Scientist: The target is endoribonuclease L-PSP from Halobacteria: MVQSSRETQSGDATVPEAEAVEFEKTSSKSKRQREGVGNGSAYGVRTGESDLLFFEGIVPEESGVVMSEYSIEEQTALCLDRLESLLSARDMTLDDVMKIEVQVTDMDSRAAVDDVYRARFDGTYPPRTTVGVCSLPGNAAVQLDVIAADE

The starting minibinder is: MKLRARPGPTELDMEVTPEKLERIIRNAKEMIAYFEARDPSDLSPRDRRILGSLQMLIYLIDKARQ

Here is the predicted structure of the unmutated complex.
Amino acid sequence: MVQSSRETQSGDATVPEAEAVEFEKTSSKSKRQREGVGNGSAYGVRTGESDLLFFEGIVPEESGVVMSEYSIEEQTALCLDRLESLLSARDMTLDDVMKIEVQVTDMDSRAAVDDVYRARFDGTYPPRTTVGVCSLPGNAAVQLDVIAADE
Amino acid sequence: MKLRARPGPTELDMEVTPEKLERIIRNAKEMIAYFEARDPSDLSPRDRRILGSLQMLIYLIDKARQ
């Protein structure tokens, strides 16, 4: 019944009461996750074995300002830094990423984006789709939409 | 395992272990099945984008493996 808690939490030898967590597209109990990320694009959906989390619209932003004057490499790195922060807030890492859609305003920049992307994932990397778009918020050159699995 | 495909305007590129690929495929198919079992009128626009993204992922993986 009470699961407040990790060591919490409610006591070290807490007998867990299994509460069947009904499948939810967006859980009120995941409200903390939504509010904690600060950009409002993330929410969770529980499947049978996994929670799938969706982070949409990750632009190369620092302190609320899109850094459109940064090089494409710097913008890509900043997007990935933000992704890592969003994942870390939920005790996840880049290894939990299922798929990344990369949106770029200039497909000729793809090789530079690829180099930064692959270096961040240390040689292996999740499925990535890349699409060209006409424009992005704040005149960004790159944006990420991400699906991750908490298993 | 490295897979690449560009059957249309969207390009897939990935490098994962075979074990991670199977987990990705399993998770994607499970979520697709979940959404497809529901009445279409109950899916939000975000649900539909997620479903479409997962369907595209499976499609591109299948194309890359051909």

All structures and effects on binding here are a model's predictions, presumably reasonable guesses, rather than measurements.

Should I prioritize the binder mutant with Leu12 to Asp and Ile24 to Phe?

Colleague: No, predicted binding falls sharply. In the starting binder, loop residue Leu12 rests on target Pro127, and Ile24, in the first helix, on target Met98 and Pro127. The mutant cannot be placed confidently; added charge or bulk may suit this nonpolar patch poorly.

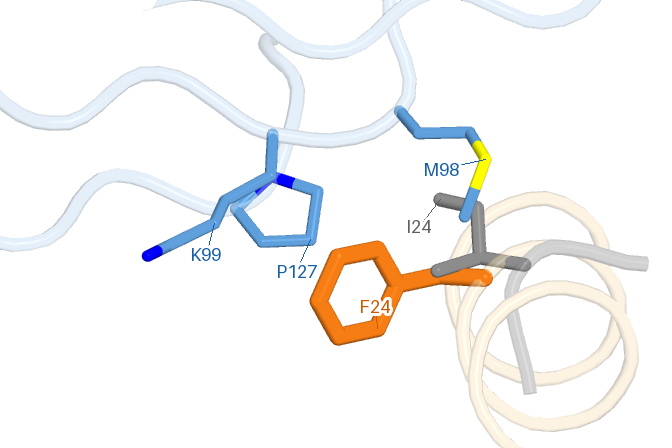
Ile24 to Phe overlaid on the earlier pose, with the old side chain gray, the new orange, and target Met98, Lys99 and Pro127 blue. Only one of the repeated predictions is pictured each time, with dashes for its possible hydrogen bonds; the description keeps to bonds found in a majority of the models.

Scientist: What is the impact of Leu12 to Lys with Arg46 to Gln?

Colleague: Predicted binding decreases greatly, with no reliable pose. Charge again replaces the leucine beside target Pro127, while glutamine cannot reproduce the second helix's salt bridge from Arg46 to target Glu56. Either could matter.

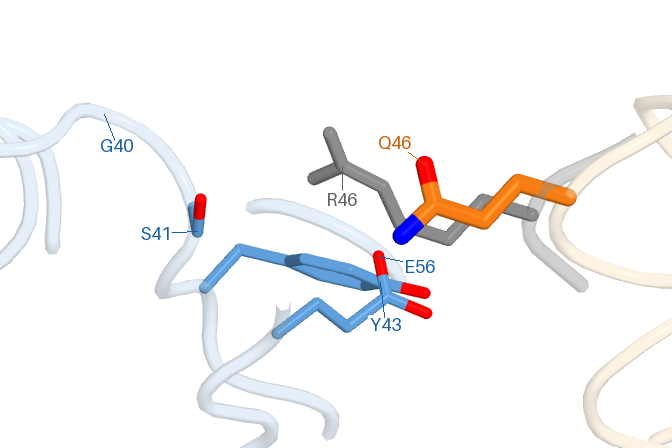
Arg46 to Gln overlaid on the earlier pose, near target Tyr43 and Glu56.

Scientist: Does the mutant with Met14 to Trp and Arg23 to Lys bind less or more avidly than the current lead?

Colleague: Less avidly, in the model. Tryptophan keeps the binder strand's contact with target Pro127, but the pose shifts, and lysine only grazes target Glu151, where arginine made a salt bridge.

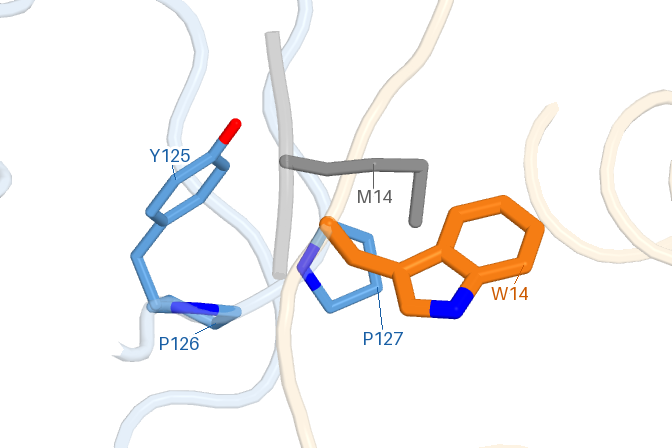
Met14 to Trp beside target Tyr125, Pro126 and Pro127.

Scientist: Do Met14 to Pro and Ile24 to Ser make a stronger binder?

Colleague: No, it is predicted to be far weaker. It docks differently: Pro14 loses target Pro127, and Ser24 hydrogen-bonds to target Tyr43 and Glu56. Proline may distort the strand, and serine offers little nonpolar surface for target Met98.

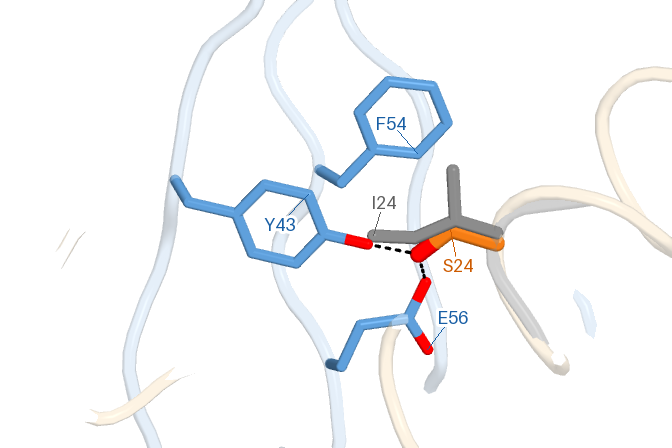
Ile24 to Ser near target Tyr43, Phe54 and Glu56, with the old binder overlaid on the new pose.

Scientist: Verdict on Glu15 to Asn with Asp47 to Gln?

Colleague: Very detrimental, by prediction, leaving the placement uncertain. Binder Glu15 lies against target Thr124 and Tyr125, pairing backbones with the latter, while Asp47 only brushes target Tyr43. Asparagine might support that strand pairing less well.

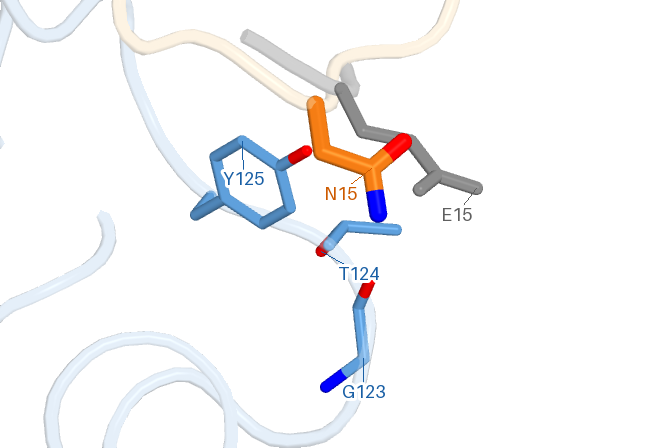
Glu15 to Asn overlaid on the earlier pose, near target Thr124 and Tyr125.

Scientist: Would Asp13 to Glu with Val16 to Leu bind more weakly or more strongly?

Colleague: Much more weakly, the model suggests, with no dependable pose. Binder Asp13 forms salt bridges with target Arg118 and Arg128, and Val16 skims target residues 125 to 127. Both substitutions preserve chemistry, so the strand's shape may be the issue.

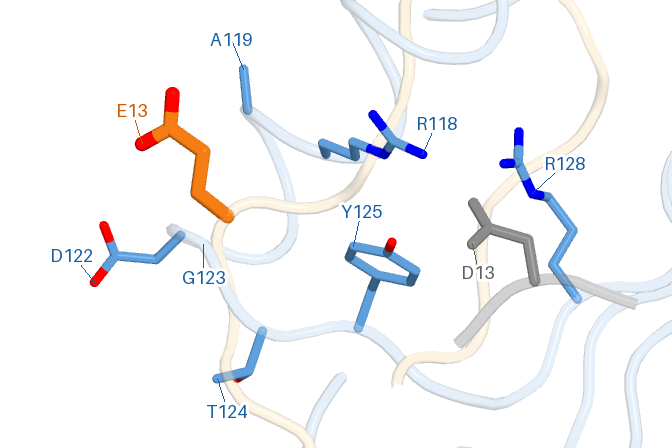
Asp13 to Glu overlaid on the earlier pose, near target Arg118, Tyr125 and Arg128.

Scientist: Is Ile24 to Leu with Ala28 to Arg worth prioritizing?

Colleague: No, expected binding drops steeply, and no convincing complex emerges. Both positions face target Met98, Ala28 only lightly. Leucine's different branching could spoil the packing, or the long, charged arginine could crowd it.

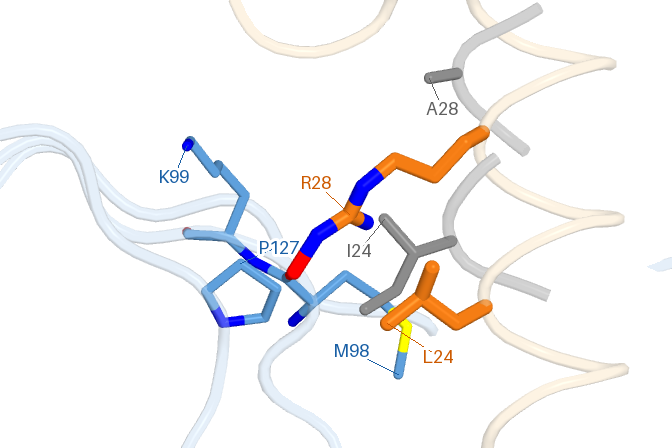
Ile24 to Leu and Ala28 to Arg, with target Met98, Lys99 and Pro127.

Scientist: How do Asp47 to Tyr and Ile50 to Val affect binding strength?

Colleague: It is predicted to decrease. These second-helix positions leave target Tyr43, and position 50 also leaves target Phe54. Both meet target Met98 in a different pose, so their new contacts replace the old ones rather than adding to them.

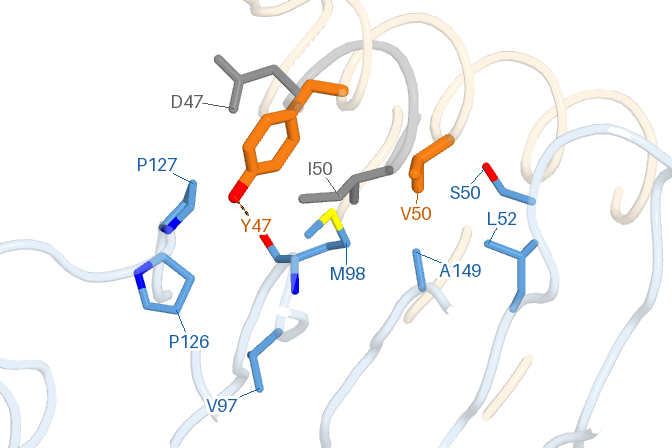
Asp47 to Tyr and Ile50 to Val near target Met98 and Pro127, with the old binder overlaid on the new pose.

Scientist: Is binding less or more avid with Glu15 to Arg and Arg49 to Lys?

Colleague: Far less avid, as modelled, with no trustworthy pose. Lysine keeps the charge that binder Arg49 offers target Glu56, so I suspect the charge reversal beside target Thr124 and Tyr125, though it is not isolated.

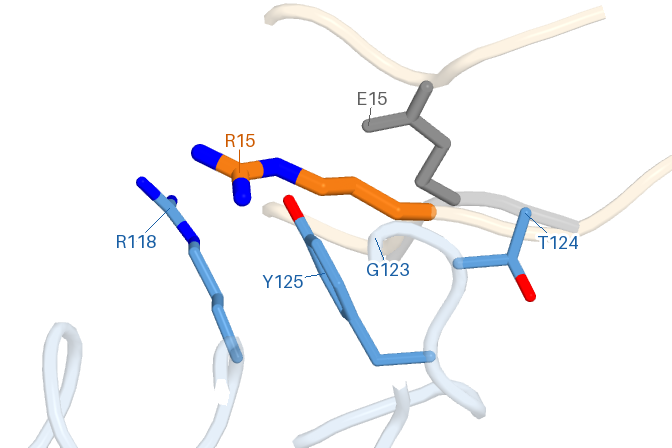
Glu15 to Arg overlaid on the earlier pose, near target Arg118, Thr124 and Tyr125.

Scientist: Is the mutant with Leu12 to Ser and Asp13 to Tyr stronger?

Colleague: No, it is computed to be much weaker, and its placement is unclear. Serine gives up nonpolar surface against target Pro127, and tyrosine may fit awkwardly beside target Arg118 and Arg128.

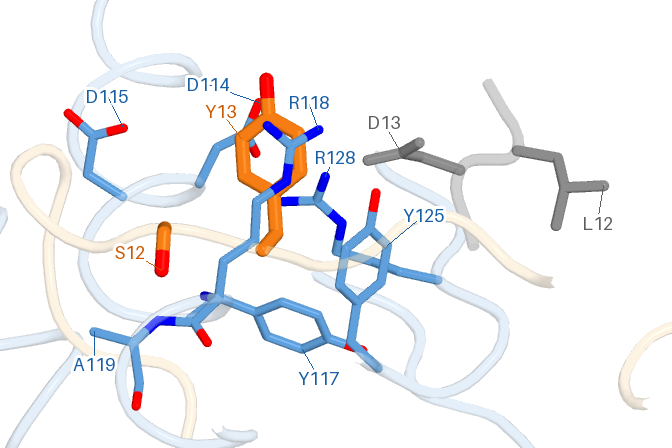
Asp13 to Tyr and Leu12 to Ser overlaid on the earlier pose, near target Arg118, Tyr125 and Arg128.

Scientist: Your verdict on Met31 to Gly with Ser44 to Glu?

Colleague: Highly beneficial in the prediction, and both enter the current lead. Met31, in the first helix, presses on target Val45 and Leu52; glycine only grazes target Thr47 and Leu52. Removing bulk may let the helix settle, since binder Arg26 gains a salt bridge to target Glu151, and binder Asn27 and Tyr34 reach target Ala149 and Thr47, respectively. Loop position 44 makes no lasting contact either way, though neither substitution appears alone.

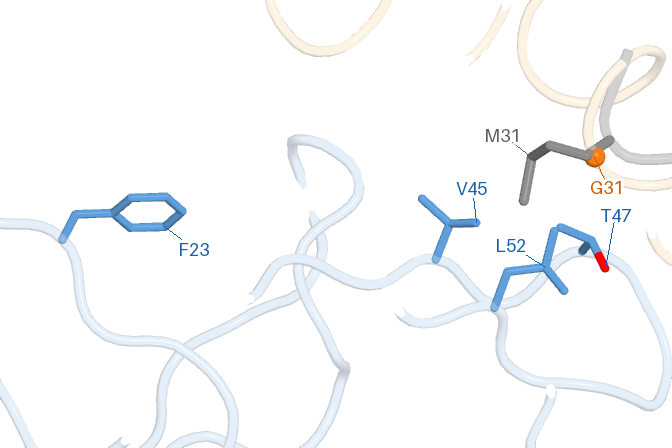
Met31 to Gly beside target Val45, Thr47 and Leu52.

Scientist: Would Glu11 to Tyr with Arg46 to Asp be weaker or stronger than the current lead?

Colleague: Weaker, most likely, going by the model. Binder position 11 loses its salt bridge to target Arg110. Asp46 stays against target Tyr43 and trades contact with target Glu56 for a bridge to target Arg32, apparently insufficient compensation.

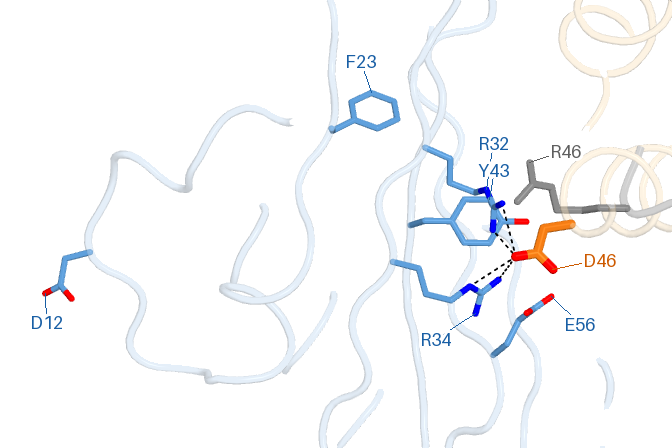
Arg46 to Asp beside target Arg32, Tyr43 and Glu56.

Scientist: Should I prioritize Glu44 to Ser with Ile50 to Ala?

Colleague: Yes, predicted binding rises, making this the current lead. Position 44 still lacks stable contact, and alanine keeps isoleucine's partners, target Tyr43 and Phe54. The pose shifts: binder Phe35 reaches target Tyr43 and Val45, and Leu54 reaches target Leu52, although Ser53 loses its hydrogen bond to target Lys99. The smaller side chain plausibly lets its neighbours approach.

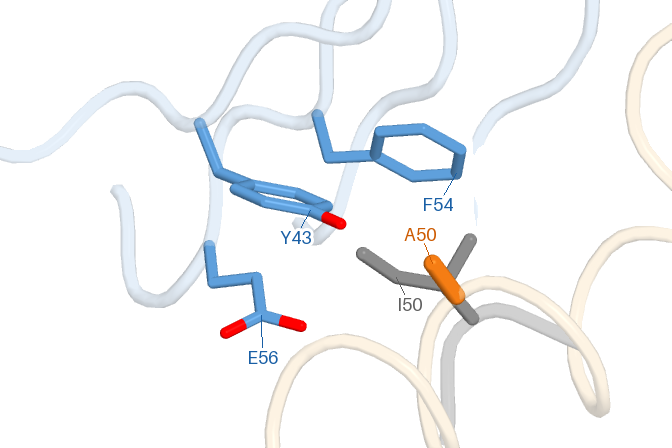
Ile50 to Ala beside target Tyr43, Phe54 and Glu56.

Scientist: What do Asp13 to Glu and Lys20 to Glu do to binding?

Colleague: Computed binding decreases sharply, without a credible pose. Binder Lys20 makes a salt bridge and a backbone-directed hydrogen bond to target Asp95, which glutamate would probably repel. Lengthening Asp13 may also disturb its fit against target Arg118 and Arg128.

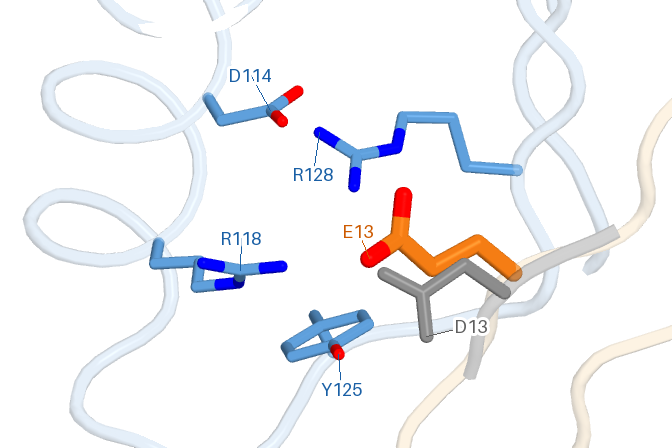
Asp13 to Glu overlaid on the earlier pose, beside target Arg118, Tyr125 and Arg128.

Scientist: Does Arg49 to Lys with Leu60 to Tyr bind less or more avidly?

Colleague: About equally, by prediction, so neither is kept. Lysine preserves the bridge to target Glu56, and tyrosine rests on target Thr129, which leucine hardly reaches. However, the shifted pose breaks binder Glu11's bridge to target Arg110, perhaps cancelling any gain.

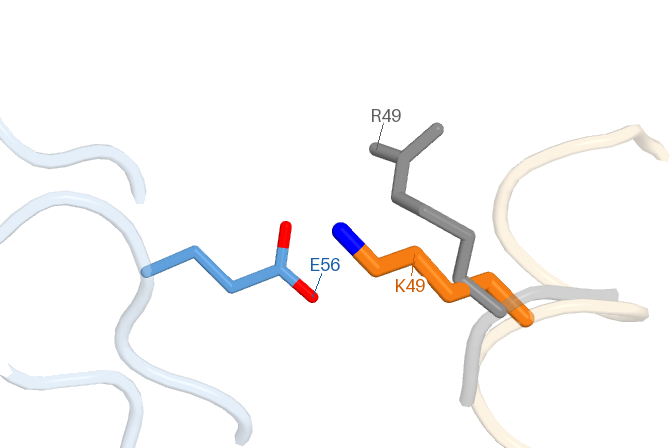
Arg49 to Lys beside target Glu56.

Scientist: Do Gly31 to Leu and Phe35 to Val give a stronger binder?

Colleague: No, a far weaker one is expected, with no settled pose. Leucine restores bulk near target Thr47 and Leu52, while valine may fall short of phenylalanine's partners, target Tyr43 and Val45.

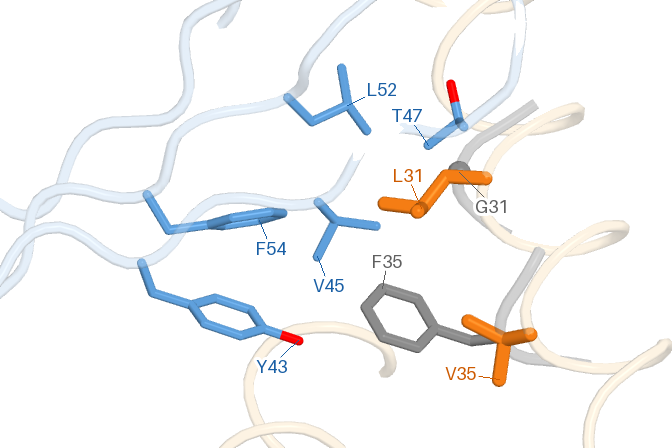
Phe35 to Val and Gly31 to Leu overlaid on the earlier pose, near target Tyr43, Val45, Thr47 and Leu52.

Scientist: Verdict on Asp13 to Met with Arg49 to Asn?

Colleague: Roughly neutral, as modelled, and the current lead stays. The pose shifts, and these positions lose their salt bridges to target Arg118, Arg128 and Glu56, though Met13 keeps the backbone hydrogen bond to target Arg128. The contacts don't explain this tolerance, but it suggests those bridges are dispensable.

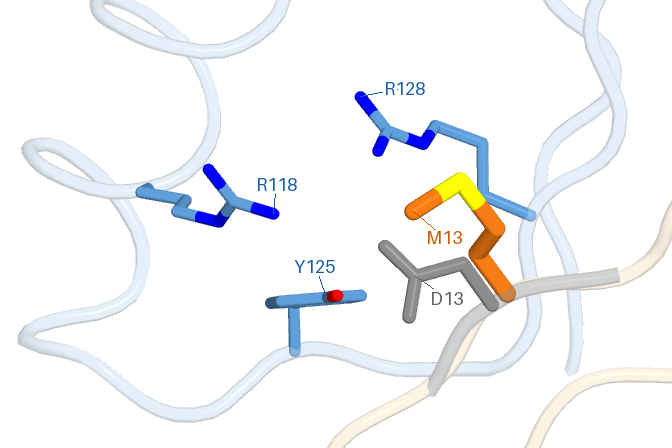
Asp13 to Met beside target Arg118, Tyr125 and Arg128.

Scientist: Would Lys20 to Leu with Tyr34 to Phe be weaker or stronger?

Colleague: Much weaker, the prediction says, with no assured placement. Leucine cannot make lysine's polar bonds to target Asp95. Phenylalanine keeps the ring lying on target Val45 and Thr47, so losing lysine seems the likelier cause, though the hydroxyl could matter.

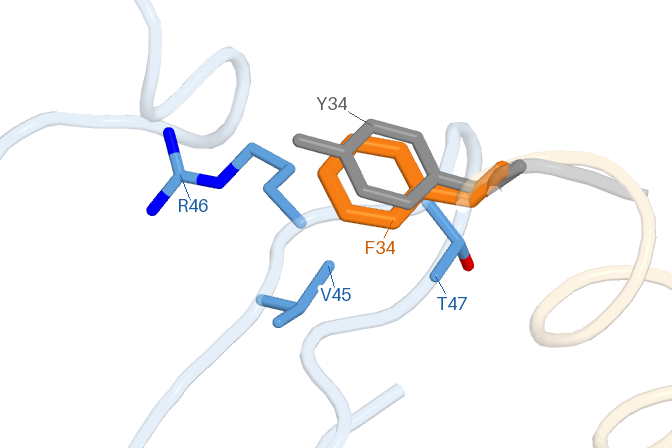
Tyr34 to Phe overlaid on the earlier pose, near target Val45, Arg46 and Thr47.

Scientist: Which design ranks best overall?

Colleague: The one carrying Met31 to Gly and Ile50 to Ala, with serine restored at 44. Its modelled interface is confident, and its predicted binding is far better than the start's: MKLRARPGPTELDMEVTPEKLERIIRNAKEGIAYFEARDPSDLSPRDRRALGSLQMLIYLIDKARQ

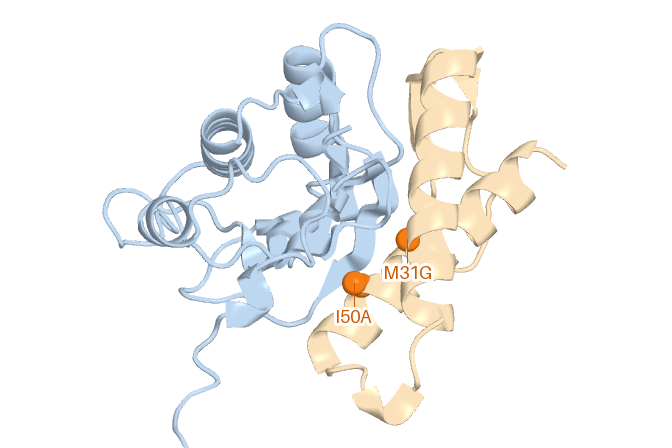
The final complex, with the target pale blue, the binder pale orange, and Met31 to Gly and Ile50 to Ala marked by orange spheres.

Scientist: What does this target want from a binder?

Colleague: The predictions favor a strand whose residues 13 and 15 pair backbones with target Arg128 and Tyr125, and nonpolar Leu12, Met14 and Ile24 around target Pro127. They favor complementary charges, with binder Glu11, Lys20 and Arg23 facing target Arg110, Asp95 and Glu151. They also favor small residues at binder positions 31 and 50, with larger Tyr34, Phe35 and Leu54 covering the target's Tyr43, Val45, Leu52 and Phe54 patch.

Substitutions come in pairs, so individual blame is tentative. Binder position 49 looks tolerant, and 13 accepts methionine in one pairing, although mutants with glutamate or tyrosine there fare badly. The predictions argue against polar residues at 12, proline in the strand, replacing Glu15 or Ile24, removing the positive charge at 20, and restoring bulk at 31.